User: The target is 50S ribosomal protein L29 from Bacilli.

Target sequence: MGLFSKKTVRELTEAEEKQIKDEMRKQILTKSENDILMIKQIRDLTNMNVGDAKDLFNRFRSELYGG

Starting minibinder: MSEKLKMAVSAVEFVIDILEEEGLEKEARKMERVLSIVRAREVGKKREARRIIRSVIRNLKKNPDNKDIVDLLEMTESLVEKVLH

The two are predicted to dock like this:
């Protein structure tokens, strides 16, 4: 008997991406980076696997630091 | 509870959830000991917490499929060391 779970992977909405980037930007400016919990938030919103969430987080971070 | 403590507790809780999802029960149980140390602010147990996390990392690195959880564990180790310093 397998686990019964509903798992639908989706992309972040434009508003969600902005919200995450705004929070990350605030964390950078206040030197209070909380990378692992930003990765958790991405995963909670999208149901993507943790590796994909980590990759997306790293893309956002690169964009915010100068990318 | 301080913001750094909240961050460390939440990070350890998240890693435990991922370990359980991956079926890595021994590793999850070891990290529960780390969670206990962090929640109780047992600064004198910093070396024990570090030793446990590094042991979990070492075991998981044997399988390269665990790279992502190892990355999370390394981030978590950094937070735990800051809060127990």
């Amino acid at each position: 008997m397998g686990l019964f779970s509903k798992k639908t992977v989706r992309e972040l909405t434009e508003a969600e991406e902005k919200q995450i980037k705004d929070e990350m930007r605030k964390q950078i400016l206040t030197k209070s980076e909380n990378d692992i919990l930003m990765i958790k938030q991405i995963r909670d919103l999208t149901n993507m696997n943790v590796g994909d969430a980590k990759d997306l987080f790293n893309r956002f971070r690169s964009e915010l630091y100068g990318g | 509870m301080s913001e750094k403590l909240k961050m460390a507790v939440s990070a350890v809780e998240f890693v435990i959830d991922i370990l359980e999802e991956e079926g890595l029960e021994k590793e999850a149980r070891k990290m529960e000991r780390v969670l206990s140390i962090v929640r109780a602010r047992e600064v004198g147990k910093k070396r024990e917490a570090r030793r446990i996390i590094r042991s979990v990392i070492r075991n998981l690195k044997k399988n390269p499929d665990n790279k992502d959880i190892v990355d999370l564990l390394e981030m978590t180790e950094s937070l735990v060391e800051k809060v127990l310093h």

Model: Every structure and binding effect described here is predicted by computation, not measured.

User: What do the binder mutations A11M and L72V do?

Model: Predicted binding is far weaker, so the starting design remains the current lead. Binder A11 and L72 both rest against target I36, and L72 also meets V50. The variant has no reliable modelled placement. Methionine may crowd I36 while the shorter valine leaves a gap, but their effects cannot be separated.

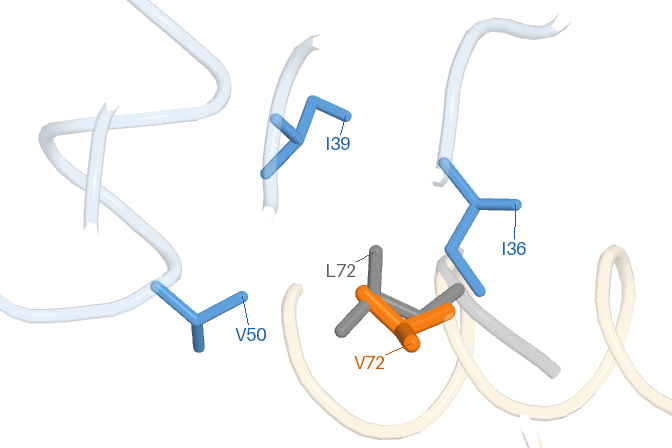
Binder mutation L72V near target I36, I39 and V50, with the old side chain gray, the new one orange and target residues blue. In every panel, a dashed line is a polar contact in that particular model; the description keeps to bonds found in a majority of the models.

User: What about D68S with D71N?

Model: This step is predicted to be damaging and is dropped. Both binder aspartates form salt bridges with target K54. N71 still touches that lysine, while S68 trades G51 and K54 for V50. Neutral side chains cannot balance the lysine's positive charge, which probably explains the loss.

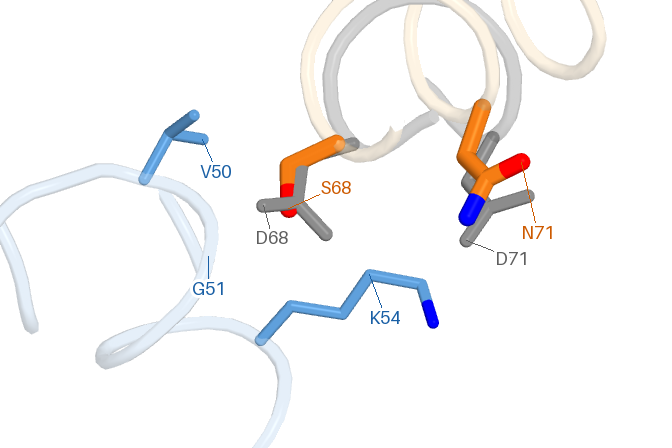
D68S and D71N beside target V50, G51 and K54.

User: How do A11R, F14M and E21Y fare together?

Model: Predicted affinity falls sharply, and none is kept. In the current lead, A11 touches target I36, F14 lies across I36, K40 and R43, and E21 pairs with the charge of R43. The variant's pose is uncertain, but crowding at 11, a missing ring at 14 and a missing charge at 21 could all contribute.

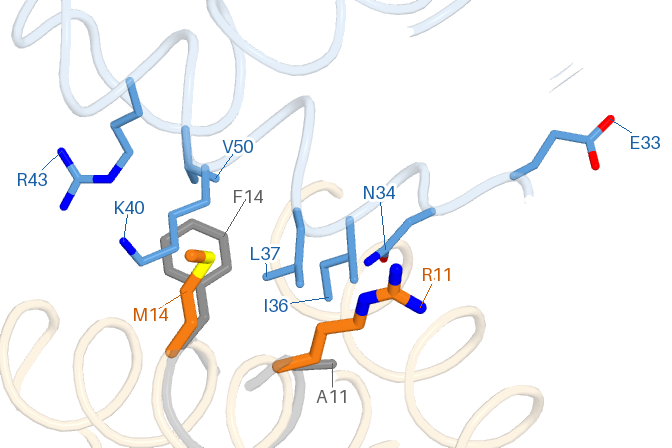
F14M and A11R overlaid on the earlier design's pose, near target I36, L37, K40 and R43.

User: And M7L, S10K and I18L?

Model: Predicted binding is improved, making this the current lead. Binder position 7 shifts from target N34 to L37, K10 keeps the serine's contact with L37, and L18 holds V50 but leaves R43. Pairing two hydrophobic leucines may help, as may lysine's long hydrocarbon stem, though no single mutation can take the credit.

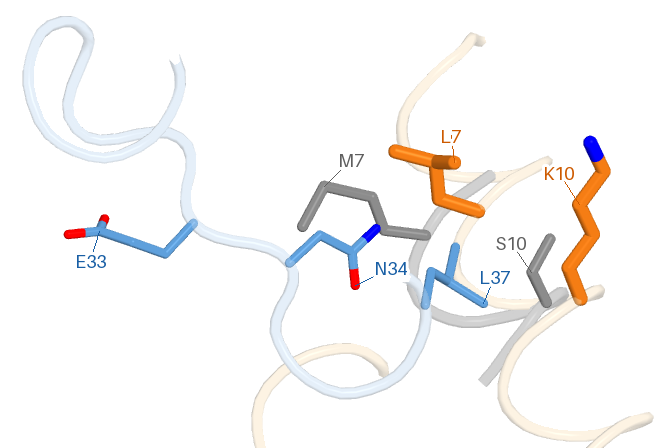
M7L and S10K with target E33, N34 and L37.

User: What happens with F14Y, L18A and T76Y?

Model: Predicted binding is greatly reduced, so the current lead stands. Binder Y14 retains target I36 and K40 and now hydrogen bonds to R43. Y76 leans on I36, which threonine only grazes, and binder M75 reaches K54. However, A18 loses the leucine's contact with target V50. That gap, or the cost of fitting two tyrosines, may outweigh the gains.

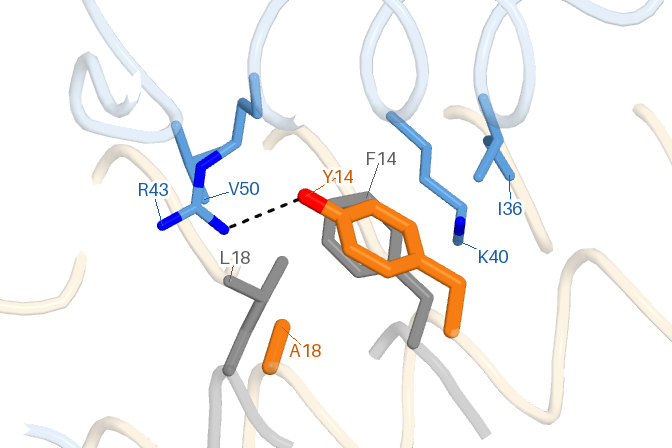
F14Y and L18A facing target I36, K40, R43 and V50.

User: What is the effect of E21L plus L72F?

Model: The pair is predicted to be severely damaging and is set aside. No dependable complex emerges. Leucine cannot reproduce binder E21's salt bridge to target R43, and phenylalanine may be too bulky where L72 meets target I36 and V50.

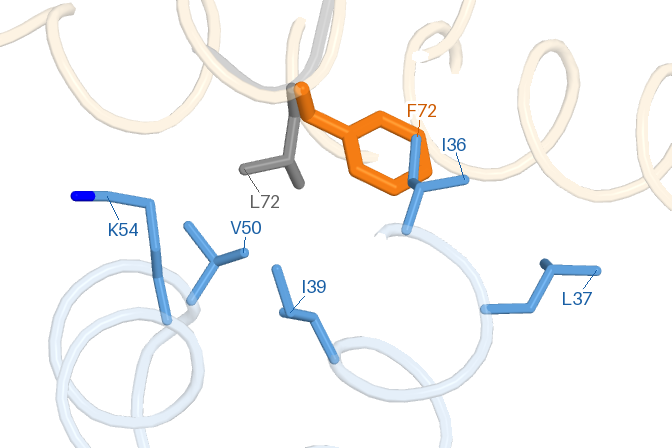
L72F superimposed on the earlier design's pose, near target I36, I39 and V50.

User: How about L18F with L72I?

Model: Predicted affinity rises, and both mutations enter the current lead. Binder F18 stays on target V50, while I72 only brushes I36, V50 and K54, a looser fit than leucine's. Elsewhere, binder L7 gains a backbone hydrogen bond to target N34, A11 reaches target L37, and F14 reaches target V50. The benefit may come from the binder settling differently as a whole.

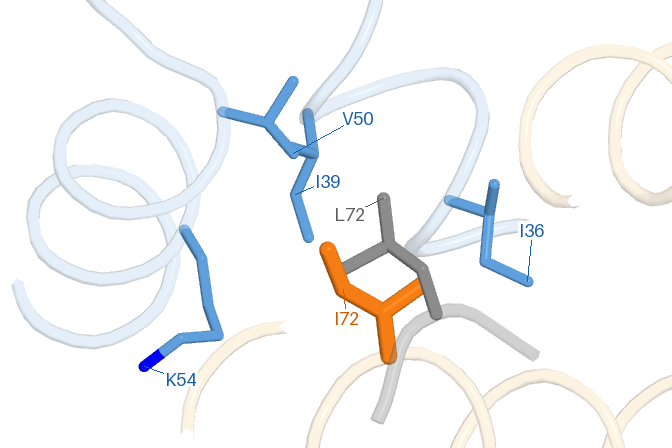
L72I among target I36, I39, V50 and K54.

User: What do L7E and F14N do?

Model: Predicted binding is much weaker, and neither is retained. Binder L7 covers target L37, and F14 spans I36, K40 and V50. The variant cannot be placed with confidence, but a charged glutamate and a small polar asparagine are probably poor partners for this largely hydrophobic patch.

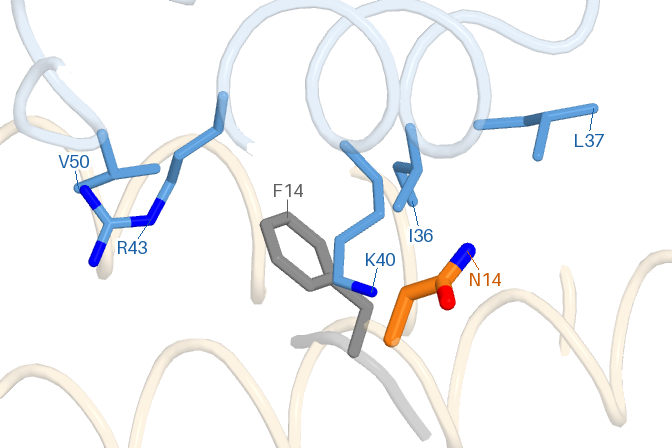
F14N beside target I36, L37, K40 and V50.

User: And K10L together with F18L?

Model: Predicted affinity falls steeply, leaving the current lead in place. Binder L18 still meets target V50, but L10 loses the lysine's hold on L37. Binder L7 and A11 also leave L37, and the hydrogen bond to target N34 gives way to simple packing. A new contact between binder I72 and target I39 apparently does not compensate.

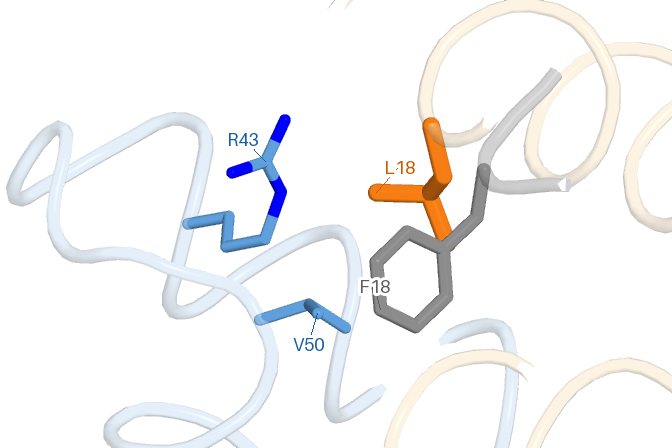
F18L with target R43 and V50.

User: What comes of A8L, F14N and L79S?

Model: They are predicted to be highly damaging and are discarded. Binder A8 just skims target N34, and L79 skims E33, N34 and I36, whereas F14 is central. No trustworthy pose results. Losing the ring is a plausible cause, although F14N again comes with other mutations.

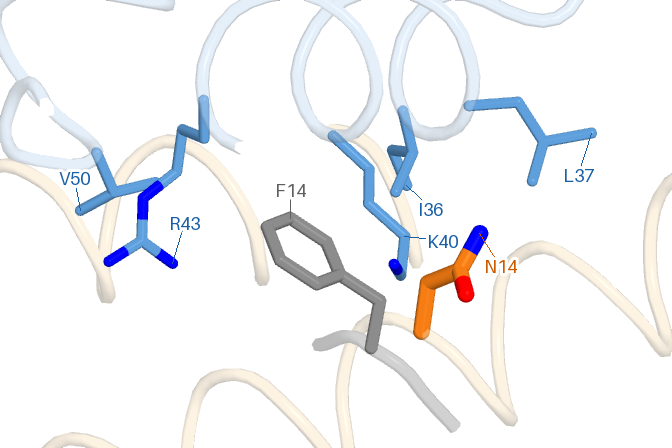
F14N near target I36, K40, R43 and V50.

User: How does D71N with I72V turn out?

Model: Predicted binding is strongly reduced, so both are dropped. The bound arrangement is unresolved, but asparagine lacks the charge that binder D71 offers target K54, and valine shortens a side chain already only just reaching target I36 and V50. Either could matter.

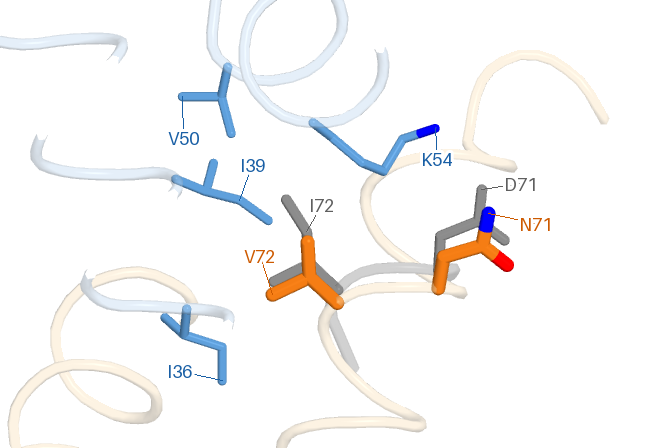
I72V and D71N mapped onto the earlier design's pose, with target I36, I39, V50 and K54.

User: What about K10M, D68Q and L79W?

Model: Predicted binding is far weaker, and the current lead is unchanged. Binder K10 sits on target L37, and D68 touches G51 and bridges to K54. Glutamine gives up that charge pair, while tryptophan adds bulk at a marginal contact. Without a credible pose, the cause stays open.

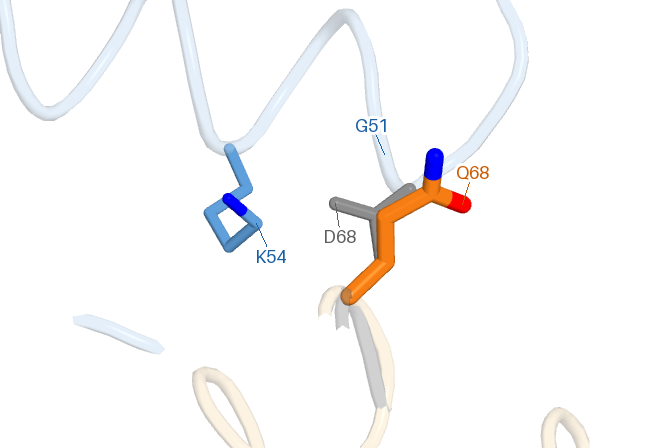
D68Q overlaid on the earlier design's pose, beside target G51 and K54.

User: What happens with F18L and T76L?

Model: This step is predicted to be advantageous and becomes the current lead. Binder L18 keeps target V50, and L76 settles against I36, which threonine hardly reaches. Binder M75 gains target K54, and binder K67 no longer sits near that like charge, though binder V15 loses I36. Better hydrophobic cover from L76 is a reasonable explanation. Since F18L also appears in a damaging pair with K10L, its companion mutation seems to decide the result.

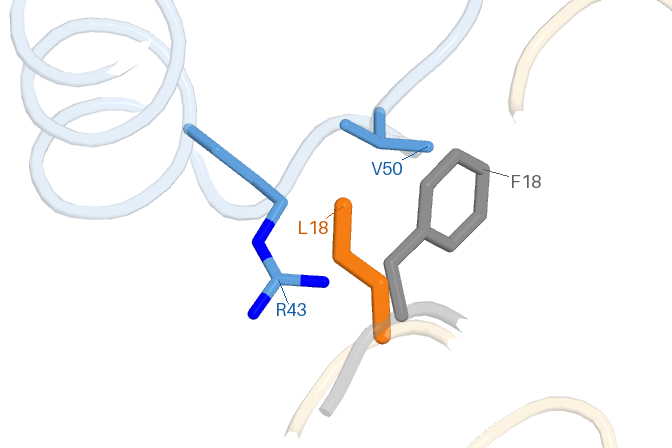
F18L next to target R43 and V50.

User: And A11R with E21K?

Model: Predicted affinity falls a long way, and neither carries forward. Binder A11 nestles against target I36 and L37, where arginine probably lacks room. E21K puts a positive charge where target R43 has a negative partner. Both explanations are inferences, as the variant finds no convincing placement.

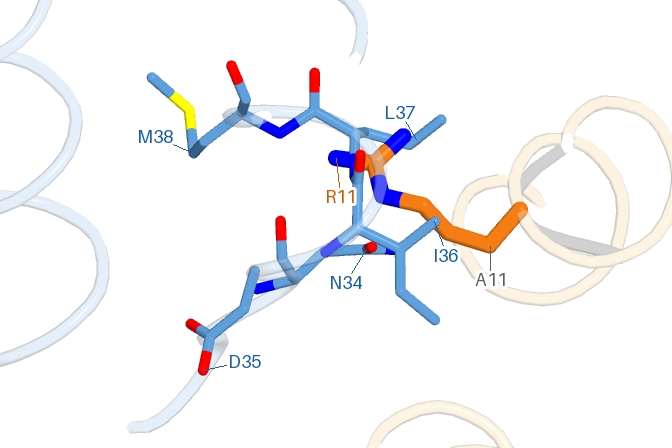
A11R superimposed on the earlier design's pose, near target N34, I36 and L37.

User: How do K10I, I72L and L76A fare?

Model: Predicted binding is greatly reduced, so the current lead holds. Binder position 10 moves from target L37 to K40, and A76 scarcely reaches I36, although L72 adds I36 and M75 adds D35. Binder K4 also loses target S32, A11 loses L37, and L7 loses its hydrogen bond to N34. As with K10L, the first helix seems to loosen around target L37.

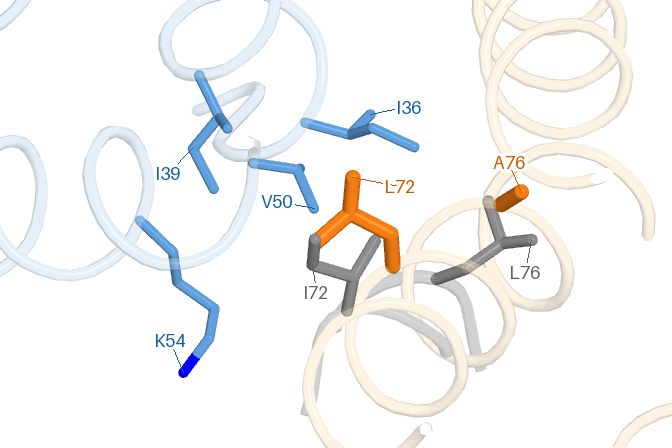
I72L and L76A with target I36, I39, V50 and K54.

User: What do D68H and L79M do?

Model: Predicted binding is weaker, and the pair is not kept. Binder H68 retains target G51 but loses the K54 salt bridge, which may outweigh escaping repulsion from target D55. M79 lacks even the leucine's faint contacts. Binder M75 gains target D35, but the same three contacts from binder K4, L7 and A11 disappear again.

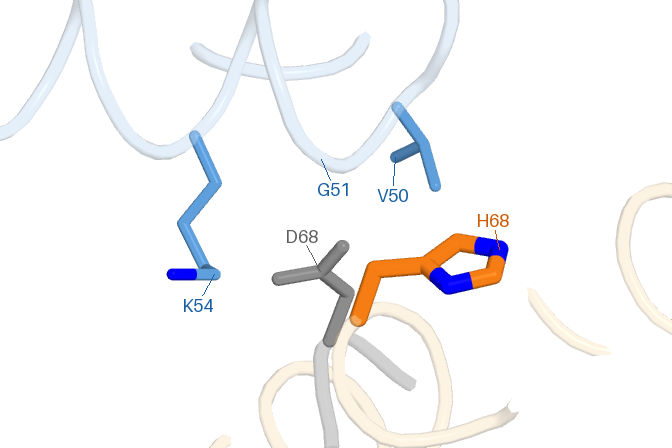
D68H beside target V50, G51 and K54.

User: What about F14E, E21D and I72W?

Model: The combination is predicted to be very damaging and is rejected. Its binding geometry is uncertain. Glutamate would put a charge where binder F14 covers target I36 and V50, aspartate may be too short to reach target R43, and tryptophan may overfill the space beside V50.

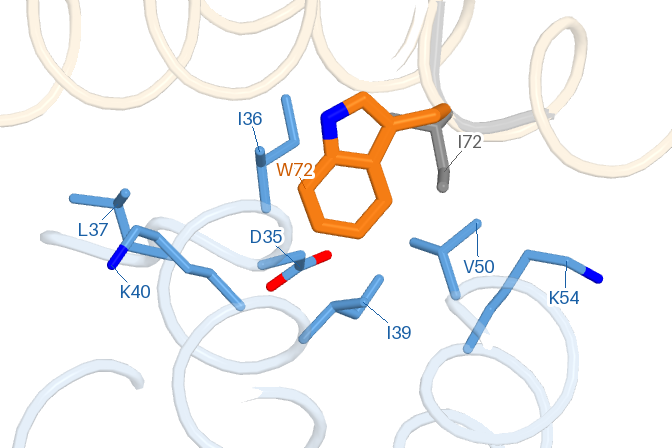
I72W placed on the earlier design's pose, among target I36, I39, V50 and K54.

User: Which design is best overall?

Model: It is the current lead, carrying M7L, S10K, I18L, L72I and T76L. Its predicted binding is far stronger than the starting design's, and its interface is modelled with confidence.

Final sequence: MSEKLKLAVKAVEFVIDLLEEEGLEKEARKMERVLSIVRAREVGKKREARRIIRSVIRNLKKNPDNKDIVDILEMLESLVEKVLH

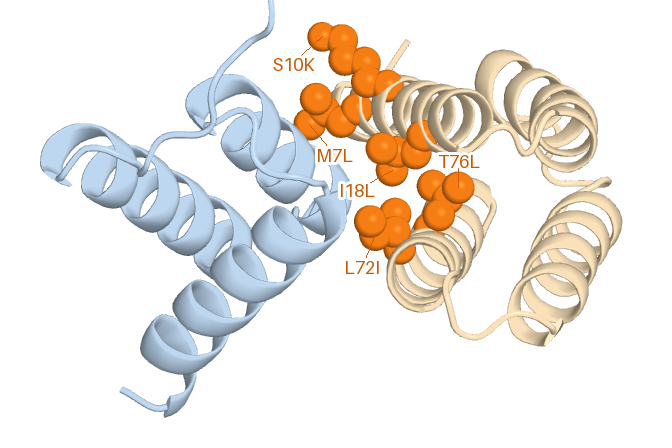
The whole final complex, with the target pale blue, the binder pale orange and side chains that differ from the start as orange spheres.

User: What does this target want from a binder?

Model: The predictions favor close hydrophobic cover of target I36, L37 and V50 by the binder's first and fourth helices, flanked by matching charges. Every step combines mutations, so preferences at single positions are inferred.

On the binder's first helix, that means leucine at 7, lysine at 10, a small alanine at 11, phenylalanine at 14, and leucine or phenylalanine at 18. On the fourth, it means medium-sized hydrophobic side chains: I72, M75 and L76. Around this core, the predictions favor binder E21 opposite target R43, and binder D68 and D71 opposite target K54.

They disfavor combinations that remove those acids, replace F14 or K10, enlarge A11, put a charge at 7, shrink 18 or 76 to alanine, or place valine at 72 or an aromatic ring at 72 or 76.